Target, the ribosome-associated heat shock protein Hsp15 from Sphingomonas (possibly one domain of it): MAEATMRLDRFLWFARLAKTRTVAQELAATGRLRCDGRLVEKAAAAIRVGNVLTFAAHGRVRTVRVDALPPRRGPAPEARACYTDLTVGTEAPQVANVSQQDPID
Starting binder, a nanobody of 114 residues: QVQLVETGGGLVQPGGSLRLSCTASGFTFSDAVMTWYRQAPGKQRELVAVIKPRSGKTNYTDSVRGRFTISRDNTKNMVYLQMNSLKPEDTAVYYCNVITSDSWGQGTQVTVSS

Predicted structure:
């Protein structure tokens, strides 16, 4: 059974993890993002629900788990529902442990 | 294919309450982020509420926060919208959806009028 996927750069832009399409493409293409621990070097890399994305943006490291693949760049509450923020440390909790469920949700 | 059937709309006075229901099929409901949207005459469809599948975490547009509650029942593949303290500006056709779909059901009309 084929699971639904979408382009990484499109996900970053639609889920409002990048403020512009250009930033989303740069994050996905320039070796600054890991998906499930593996470095991603293509903007068109396919991602799916359950993938964990780790990337640095604006001097911060973010870790998010994909919860849904949005069909558009929707309103902020809808966009934020597409992922769970697992970030820990200086800005937010780090991924990894027990609560890989959505503790903040 | 995604199918969404909304029910529970009606005519109600300001300050009143309604509970909307949505029956969903054509996708794995227990993994889905579910939403309610509404569209008033002459306006664009707008988000009302969203609920995540596993955590059940919710979020709302500011105009309904504290008055509306989204909930889900994964055993029945249903999502609900409890609407309290209704105002005339809540008058709209209400639609449920799964976040991944751009196809819409017929919706259910809610009219708040004295």
């Amino acid at each position: 059974m084929a699971e639904a996927t979408m382009r990484l750069d499109r996900f970053l832009w639609f889920a409002r993890l990048a403020k512009t399409r250009t930033v989303a493409q740069e994050l996905a293409a320039t070796g600054r993002l890991r998906c499930d621990g593996r470095l991603v070097e293509k903007a068109a890399a396919a991602i799916r629900v359950g993938n964990v994305l780790t990337f640095a943006a604006h001097g911060r490291v973010r870790t998010v788990r994909v919860d849904a693949l949005p069909p558009r760049r929707g309103p902020a509450p809808e966009a934020r529902a597409c992922y769970t923020d697992l970030t820990v440390g200086t800005e937010a909790p780090q991924v990894a442990n027990v609560s890989q469920q959505d503790p903040i949700d | 294919q995604v199918q969404l059937v909304e029910t529970g709309g009606g005519l109600v006075q300001p300050g009143g309450s309604l509970r909307l229901s949505c029956t969903a099929s054509g996708f794995t409901f227990s993994d889905a982020v579910m939403t309610w949207y509404r569209q008033a005459p002459g306006k664009q469809r707008e988000l009302v509420a969203v609920i995540k599948p596993r955590s059940g975490k919710t979020n709302y547009t500011d105009s309904v926060r504290g008055r509306f509650t989204i909930s889900r029942d994964n055993t029945k593949n249903m999502v609900y919208l409890q609407m309290n303290s209704l105002k005339p500006e809540d008058t709209a056709v209400y639609y449920c959806n799964v976040i991944t779909s751009d196809s819409w059901g017929q919706g259910t009309q809610v009219t708040v009028s004295s």

Where does the nanobody sit? It covers a patch of the target made of a loop (Asp67 to Pro75), a helical stretch (Pro77 to Cys82) and the start of a strand (Tyr83 and Thr84). The patch is mixed in character. Ala68, Leu69, Ala81 and several prolines give it greasy ground, Asp67 and Glu78 carry negative charge, and Arg72 and Arg80 carry positive charge. Binder residues are numbered sequentially along the chain shown, not by an antibody scheme.

What holds the starting design there? From the second binding loop (CDR2), the binder's Lys52 forms a salt bridge with the target's Asp67, lies against Ala81, and hydrogen-bonds to Thr84 and to the backbone of Tyr83. Val50 rests on Ala81, Asn59 on Pro77, Ser55 on Asp102 and Lys57 on Ile104. From the framework, Tyr37 hydrogen-bonds to Arg72 and Glu78, while Leu47 covers Pro75, Pro77 and Glu78. From CDR3, Ile99 meets Glu78 and Cys82.

How are the mutants judged? The structures and the binding outcomes here all come from a computer model, not from laboratory measurement, so whether any design really binds is unknown. Each mutant is built on the running best and compared with it.

What happens when the starting design takes two substitutions, serine 55 to leucine in CDR2 and threonine 100 to isoleucine in CDR3?

Result: the modelled interaction gets weaker, and the starting design remains the running best. Ser55 had touched the target's Asp102, and Thr100 had only grazed Leu69 and Pro71. The model finds no reliable placement for the mutant, so its new contacts cannot be read. Leucine is a greasy partner for a charged aspartate, which may contribute, but the two substitutions are not separated.

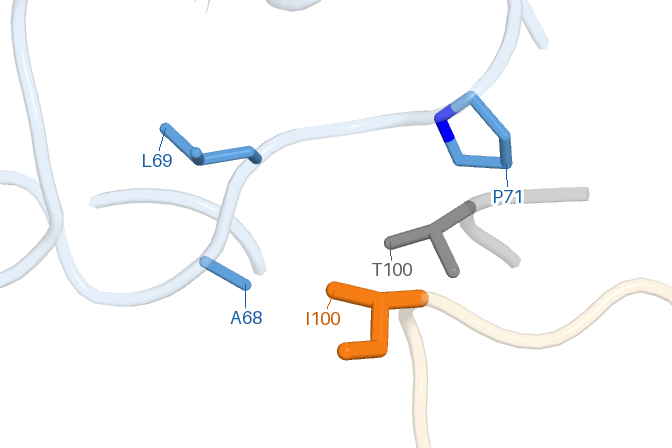
Close-up of threonine 100 to isoleucine, with the old side chain in gray, the new one in orange and the target's Ala68, Leu69 and Pro71 in blue. In every panel, a dashed line is a polar contact in that particular model; the text goes by what most predictions agree on, which may be fewer bonds.

What if serine 55, in CDR2, is changed to alanine and nothing else is touched?

Result: stronger. The modelled interaction improves, and alanine 55 is carried forward in the running best. The serine's contact with the target's Asp102 is gone and Ala55 has no lasting contact of its own, while the binder's Val33 now lies against Ala81. The inference is that the serine's contact was worth little; the contacts do not show why losing it should help.

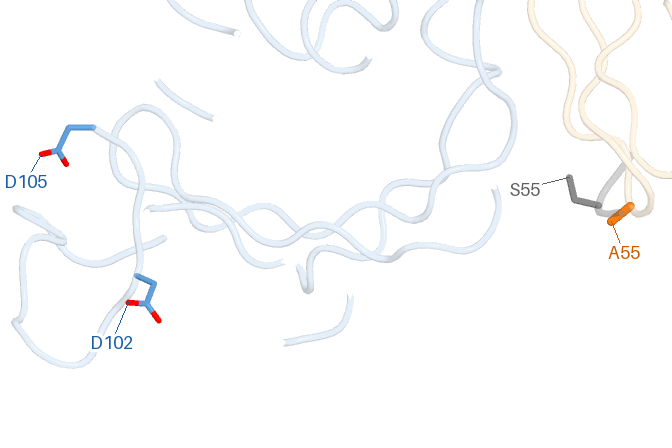
Close-up of serine 55 to alanine, with the target's Asp102 and Asp105.

Can valine 50, at the start of CDR2, be exchanged for threonine?

Result: the modelled interaction gets much weaker, and the running best keeps its valine. Val50 had covered the target's Pro77, Glu78 and Ala81; Thr50 reaches only Ala81. Val33 also loses Ala81 and Leu47 loses Pro75, though Lys52 gains a hydrogen bond to the backbone of Arg80. Threonine is close to valine in size but more polar, so the likely reason is a poorer fit to a largely greasy surface.

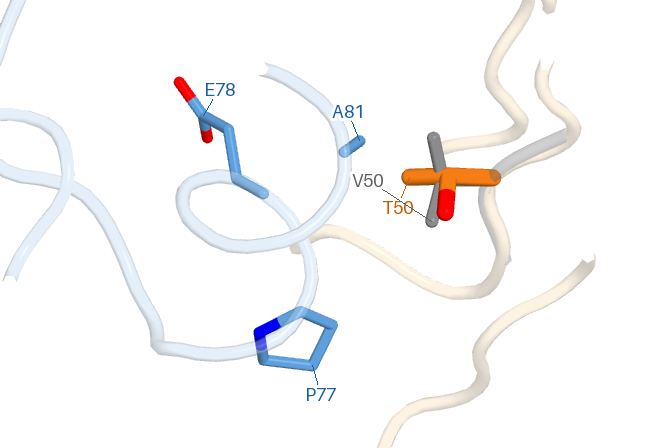
Close-up of valine 50 to threonine, the old binder laid onto the new pose, with the target's Pro77, Glu78 and Ala81.

How does the running best respond to valine 33 to isoleucine in CDR1 together with lysine 52 to threonine in CDR2?

Result: a large loss. The modelled interaction is much weaker, and neither substitution is kept. Before the change, Val33 lay on the target's Ala81, and Lys52 held its salt bridge with Asp67 as well as its contacts with Ala81, Tyr83 and Thr84. Afterwards no trustworthy pose emerges. Threonine has no charge to offer Asp67, which probably matters, but the share due to isoleucine 33 is unknown.

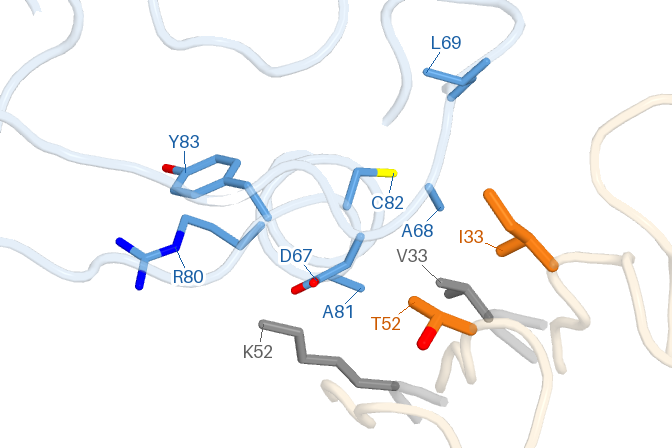
Close-up of lysine 52 to threonine and valine 33 to isoleucine, with the target's Asp67, Ala68, Leu69, Arg80, Ala81, Cys82 and Tyr83.

Suppose valine 33 becomes isoleucine again, this time alongside alanine 55 to threonine in CDR2. What then?

Result: the modelled interaction again gets much weaker, and the running best is unchanged. Val33 had been touching the target's Ala81, while Ala55 had no steady contact to lose. Since the mutant has no dependable pose, the contacts do not explain the size of the drop, nor which substitution causes it.

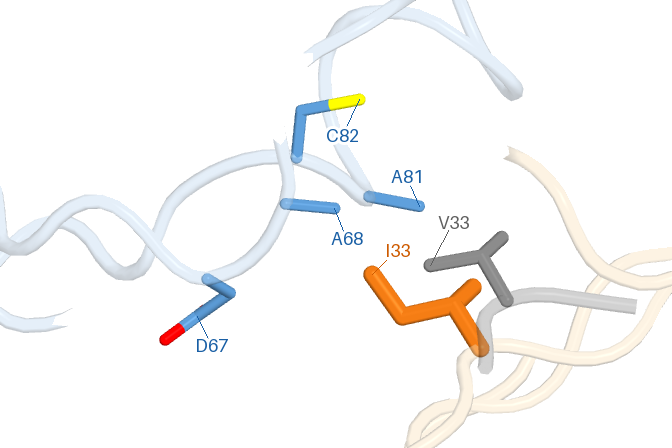
Close-up of valine 33 to isoleucine, with the target's Asp67, Ala68, Ala81 and Cys82.

What does proline 53 to arginine do, at a CDR2 position near the edge of the interface?

Result: weaker, so proline 53 stays. The proline had only brushed the target's Asp67. The new arginine lies against Val49 instead, and the whole binder shifts. Val33 trades Ala81 for Asp67, Tyr37 loses its hydrogen bond to Arg72, and Leu47 leaves Pro75. Lys52 gains a hydrogen bond to the backbone of Ala81 and Ile99 gains Ala81, but these do not make up the difference. The larger, charged side chain may be what disturbs the fit.

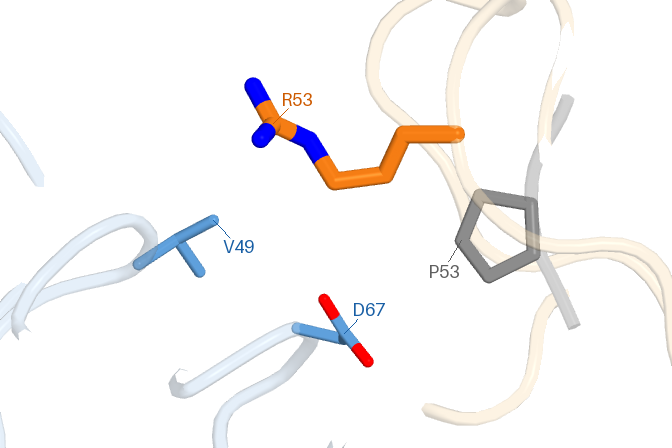
Close-up of proline 53 to arginine, with the target's Val49 and Asp67.

And asparagine 59, at the far end of CDR2: what if it becomes arginine?

Result: the modelled interaction gets much weaker, and asparagine 59 is retained. It had rested on the target's Pro77. Arg59 gives that up and forms a salt bridge with the target's Asp102, but it also sits near Arg80. The binder moves, losing Tyr37's hydrogen bond to Arg72, Leu47's contact with Pro75 and Val50's with Pro77. Repulsion between two positive charges is a plausible cause.

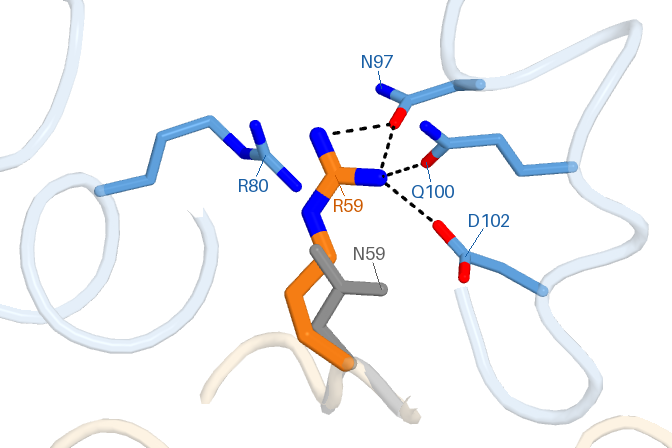
Close-up of asparagine 59 to arginine, the old binder laid onto the new pose, with the target's Arg80, Asn97, Gln100 and Asp102.

What if asparagine 59 becomes aspartate instead, while the binder's own aspartate 102, in CDR3, becomes asparagine?

Result: the modelled interaction gets stronger, and both substitutions enter the running best. Asp59 keeps the contact with the target's Pro77 and adds a salt bridge with Arg80. In CDR3 a salt bridge disappears: the binder's Asp102 had paired with Arg72, whereas Asn102 only grazes Pro71 and Arg72. The gain probably comes from the new charge pairing at position 59, though the two changes were never modelled apart.

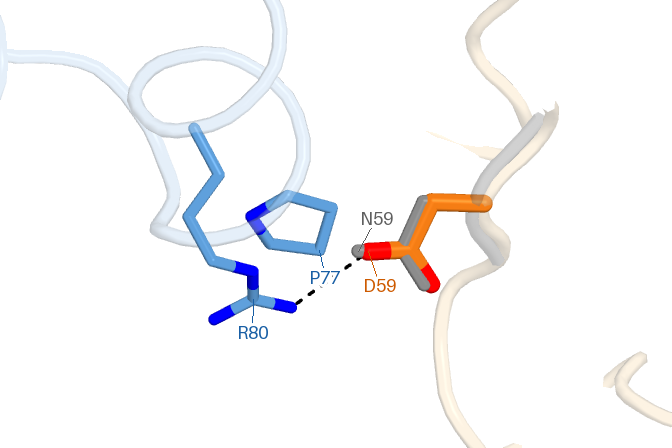
Close-up of asparagine 59 to aspartate, with the target's Pro77 and Arg80.

Next, aspartate 31 to arginine in CDR1 is paired with lysine 52 to leucine in CDR2. How does this mutant fare?

Result: much weaker, and both original residues stay. Asp31 had made only slight contact with the target's Asp67. Lys52 had far more to lose: the salt bridge with Asp67, the contact with Ala81 and the hydrogen bonds at Tyr83 and Thr84. The model settles on no clear pose. Leucine cannot replace lysine's charge or hydrogen bonds, a likely part of the loss, but arginine 31 may contribute too.

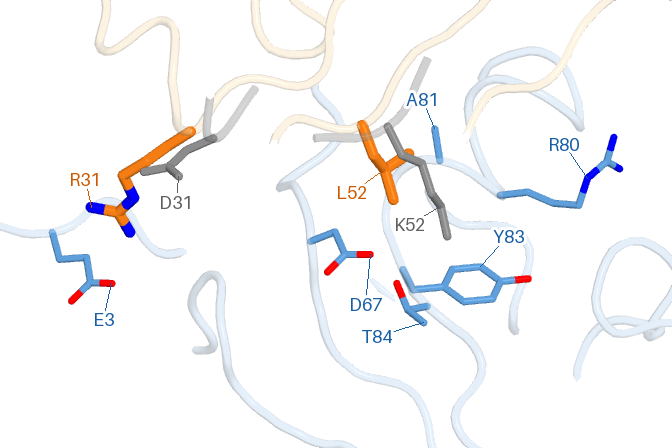
Close-up of lysine 52 to leucine and aspartate 31 to arginine, with the target's Glu3, Asp67, Arg80, Ala81, Tyr83 and Thr84.

Does lysine 52 to isoleucine, combined with threonine 100 to serine in CDR3, change the picture?

Result: the modelled interaction gets much weaker, leaving the running best as it was. Thr100 had little contact, only a light touch on the target's Leu69 and Pro71, while Lys52 had its full set. With no settled pose to inspect, the natural inference is that an uncharged, greasy side chain leaves Asp67 unpaired. The pairing of substitutions keeps that from being proven.

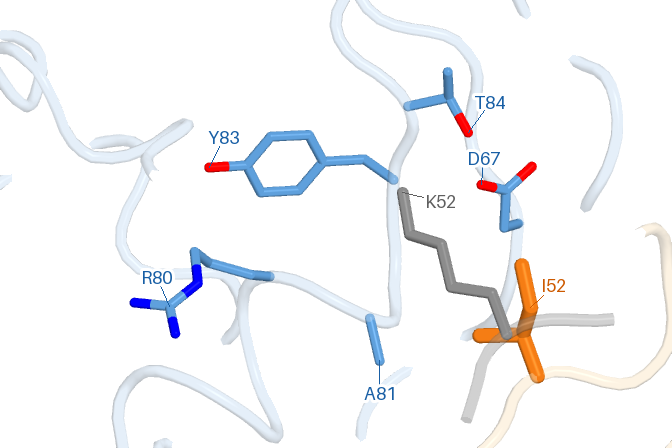
Close-up of lysine 52 to isoleucine, with the target's Asp67, Arg80, Ala81, Tyr83 and Thr84.

What about lysine 52 to leucine with valine 33 to isoleucine?

Result: another large drop in the modelled interaction, and neither change is kept. This time the pose can be read. Leu52 touches the target's Asp67, Ala68 and Ala81 but has no salt bridge or hydrogen bonds. The binder shifts, and Lys57 takes over the salt bridge with Asp67, the contact with Ala81 and the hydrogen bond to the backbone of Tyr83. Meanwhile Ile33 only skims Ala68, where Val33 had covered Ala68 and Ala81; Tyr37 loses Glu78 and Val50 loses Pro77. It seems that a lysine reaching in from elsewhere does not restore the original fit.

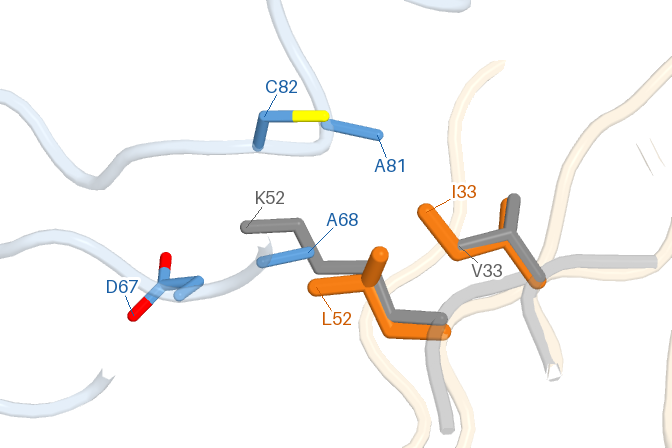
Close-up of lysine 52 to leucine and valine 33 to isoleucine, the old binder laid onto the new pose, with the target's Asp67, Ala68, Ala81 and Cys82.

If lysine 52 keeps its positive charge by becoming arginine, and aspartate 59 becomes tyrosine, what follows?

Result: much weaker, so lysine 52 and aspartate 59 remain. Arg52 preserves the salt bridge with the target's Asp67 and the contacts with Ala81, Tyr83 and Thr84, and adds a hydrogen bond to the backbone of Ala81. However, it sits close to Arg65 and Arg80. Tyr59 touches Pro77, Arg80 and Ala81 but has no charge to pair with Arg80, and Val50 loses Ala81. Crowded positive charge and the lost salt bridge are both reasonable suspects.

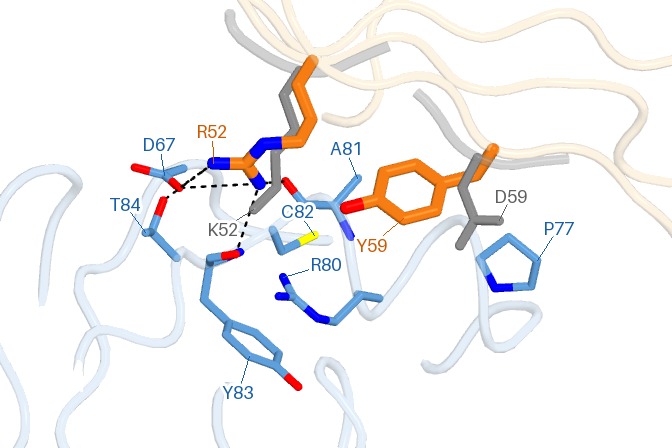
Close-up of lysine 52 to arginine and aspartate 59 to tyrosine, with the target's Asp67, Pro77, Arg80, Ala81, Cys82, Tyr83 and Thr84.

What comes of valine 33 to leucine in CDR1 with threonine 58 to proline in CDR2?

Result: the modelled interaction gets stronger, and leucine 33 and proline 58 join the running best. Leu33 keeps the target's Ala68 and Ala81 and adds Cys82. Val50 gains Glu78, and Ile99 gains Pro70 and Pro71. Position 58 has no steady contact before or after. The larger greasy side chain at 33 may account for the gain, but a contribution from proline 58 cannot be excluded.

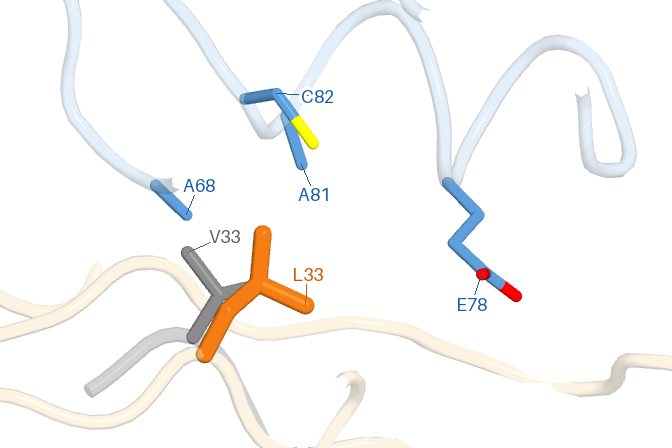
Close-up of valine 33 to leucine, with the target's Ala68, Glu78, Ala81 and Cys82.

What if lysine 52 alone is replaced, by asparagine?

Result: weaker, and lysine 52 stays. Asn52 keeps just one hydrogen bond, to the backbone of the target's Ala81. The salt bridge with Asp67 and the links to Tyr83 and Thr84 vanish, and Arg54 moving against Asp67 does not compensate. Nothing else changes in this mutant, so the loss belongs to position 52. Asparagine is shorter and uncharged, the probable reason.

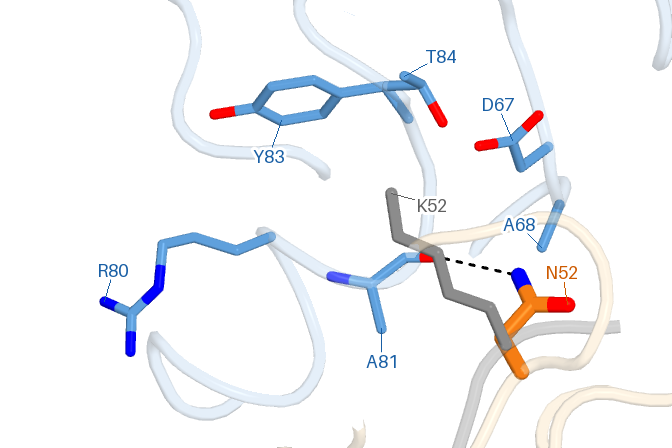
Close-up of lysine 52 to asparagine, with the target's Asp67, Ala68, Arg80, Ala81, Tyr83 and Thr84.

Can leucine 33 become serine while isoleucine 99, in CDR3, becomes valine?

Result: the modelled interaction gets much weaker, and both residues are kept. Leu33 had covered the target's Ala68, Ala81 and Cys82, and Ile99 had covered Pro70, Pro71 and Glu78. No firm pose replaces them. Both new side chains are smaller and serine is polar, so lost greasy contact is a fair inference, though not one that can be assigned to either position.

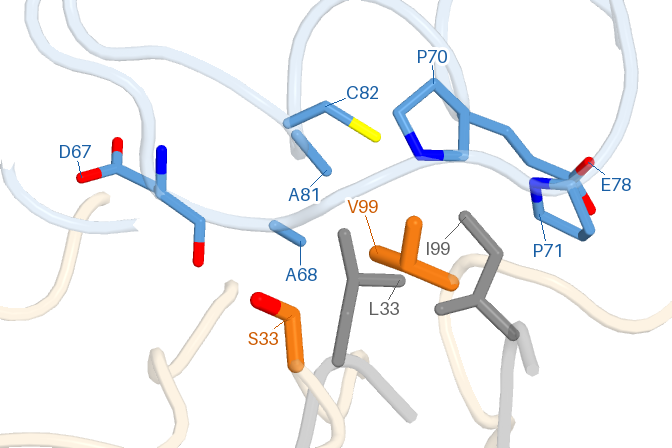
Close-up of isoleucine 99 to valine and leucine 33 to serine, with the target's Asp67, Ala68, Pro70, Pro71, Glu78, Ala81 and Cys82.

And how does the running best take aspartate 59 to valine together with isoleucine 99 to lysine?

Result: much weaker, and the running best stands. Valine cannot maintain Asp59's salt bridge with the target's Arg80, and lysine brings charge to a place where isoleucine had met Pro70 and Pro71. Either could be damaging; the mutant has no confident placement and the two effects are not separated.

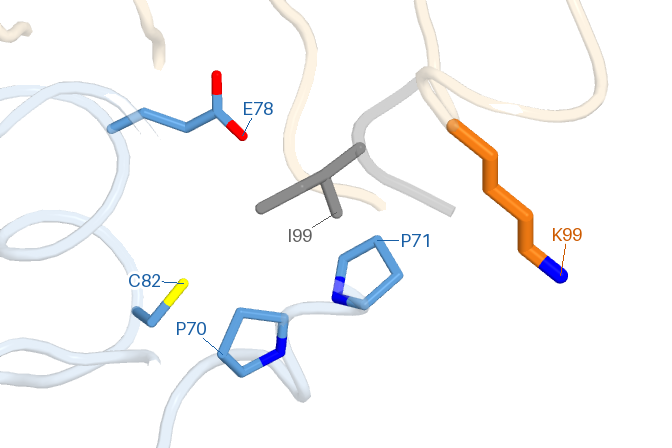
Close-up of isoleucine 99 to lysine, the variant laid onto the earlier design's pose, with the target's Pro70, Pro71, Glu78 and Cys82.

Which design is the overall best? It is the one that carries leucine 33, alanine 55, proline 58, aspartate 59 and asparagine 102, and its modelled interaction is much stronger than the starting design's.

Final design: QVQLVETGGGLVQPGGSLRLSCTASGFTFSDALMTWYRQAPGKQRELVAVIKPRAGKPDYTDSVRGRFTISRDNTKNMVYLQMNSLKPEDTAVYYCNVITSNSWGQGTQVTVSS

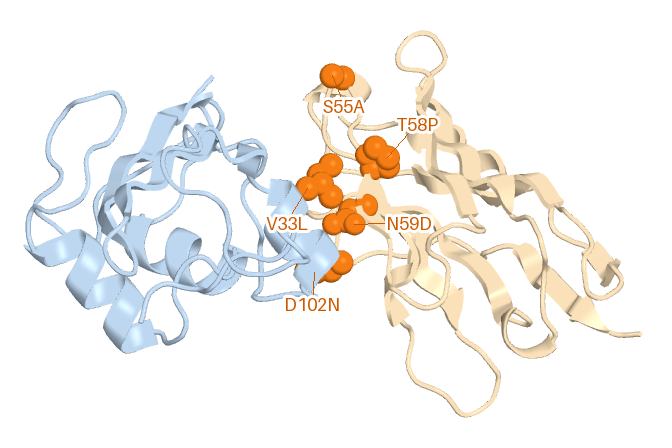
The whole final complex, with the target in pale blue, the binder in pale orange and the side chains that differ from the start as orange spheres.

What does this target want from a binder? The predictions favor a lysine at position 52, where it can pair with Asp67 and also reach Ala81, Tyr83 and Thr84. Asparagine alone weakens the modelled interaction there, and threonine, leucine, isoleucine and arginine all appear in losing pairs. Arginine shows that keeping the charge may not be enough.

At position 59 they favor a negative charge facing Arg80. Arginine alone does badly, and tyrosine and valine fall in losing pairs, while aspartate's gain came with asparagine 102.

Greasy side chains suit the ground around Ala81 and the prolines. Valine at 50 is clearly preferred to threonine. Leucine at 33 and isoleucine at 99 look favorable, but with less certainty, because every change at those positions came with another. Shape seems to count too: isoleucine at 33 appears only in losing mutants, for reasons the contacts do not settle. Tyr37 and Leu47 add framework contacts that were never tested directly.

At the edge, small is the safer choice. Alanine is favored over serine at 55, with leucine and threonine there seen only in losing pairs, and proline is favored over arginine at 53. What the predictions advise against is added positive charge near Arg80, polar replacements on the greasy ground, and any trade that gives up Lys52's network.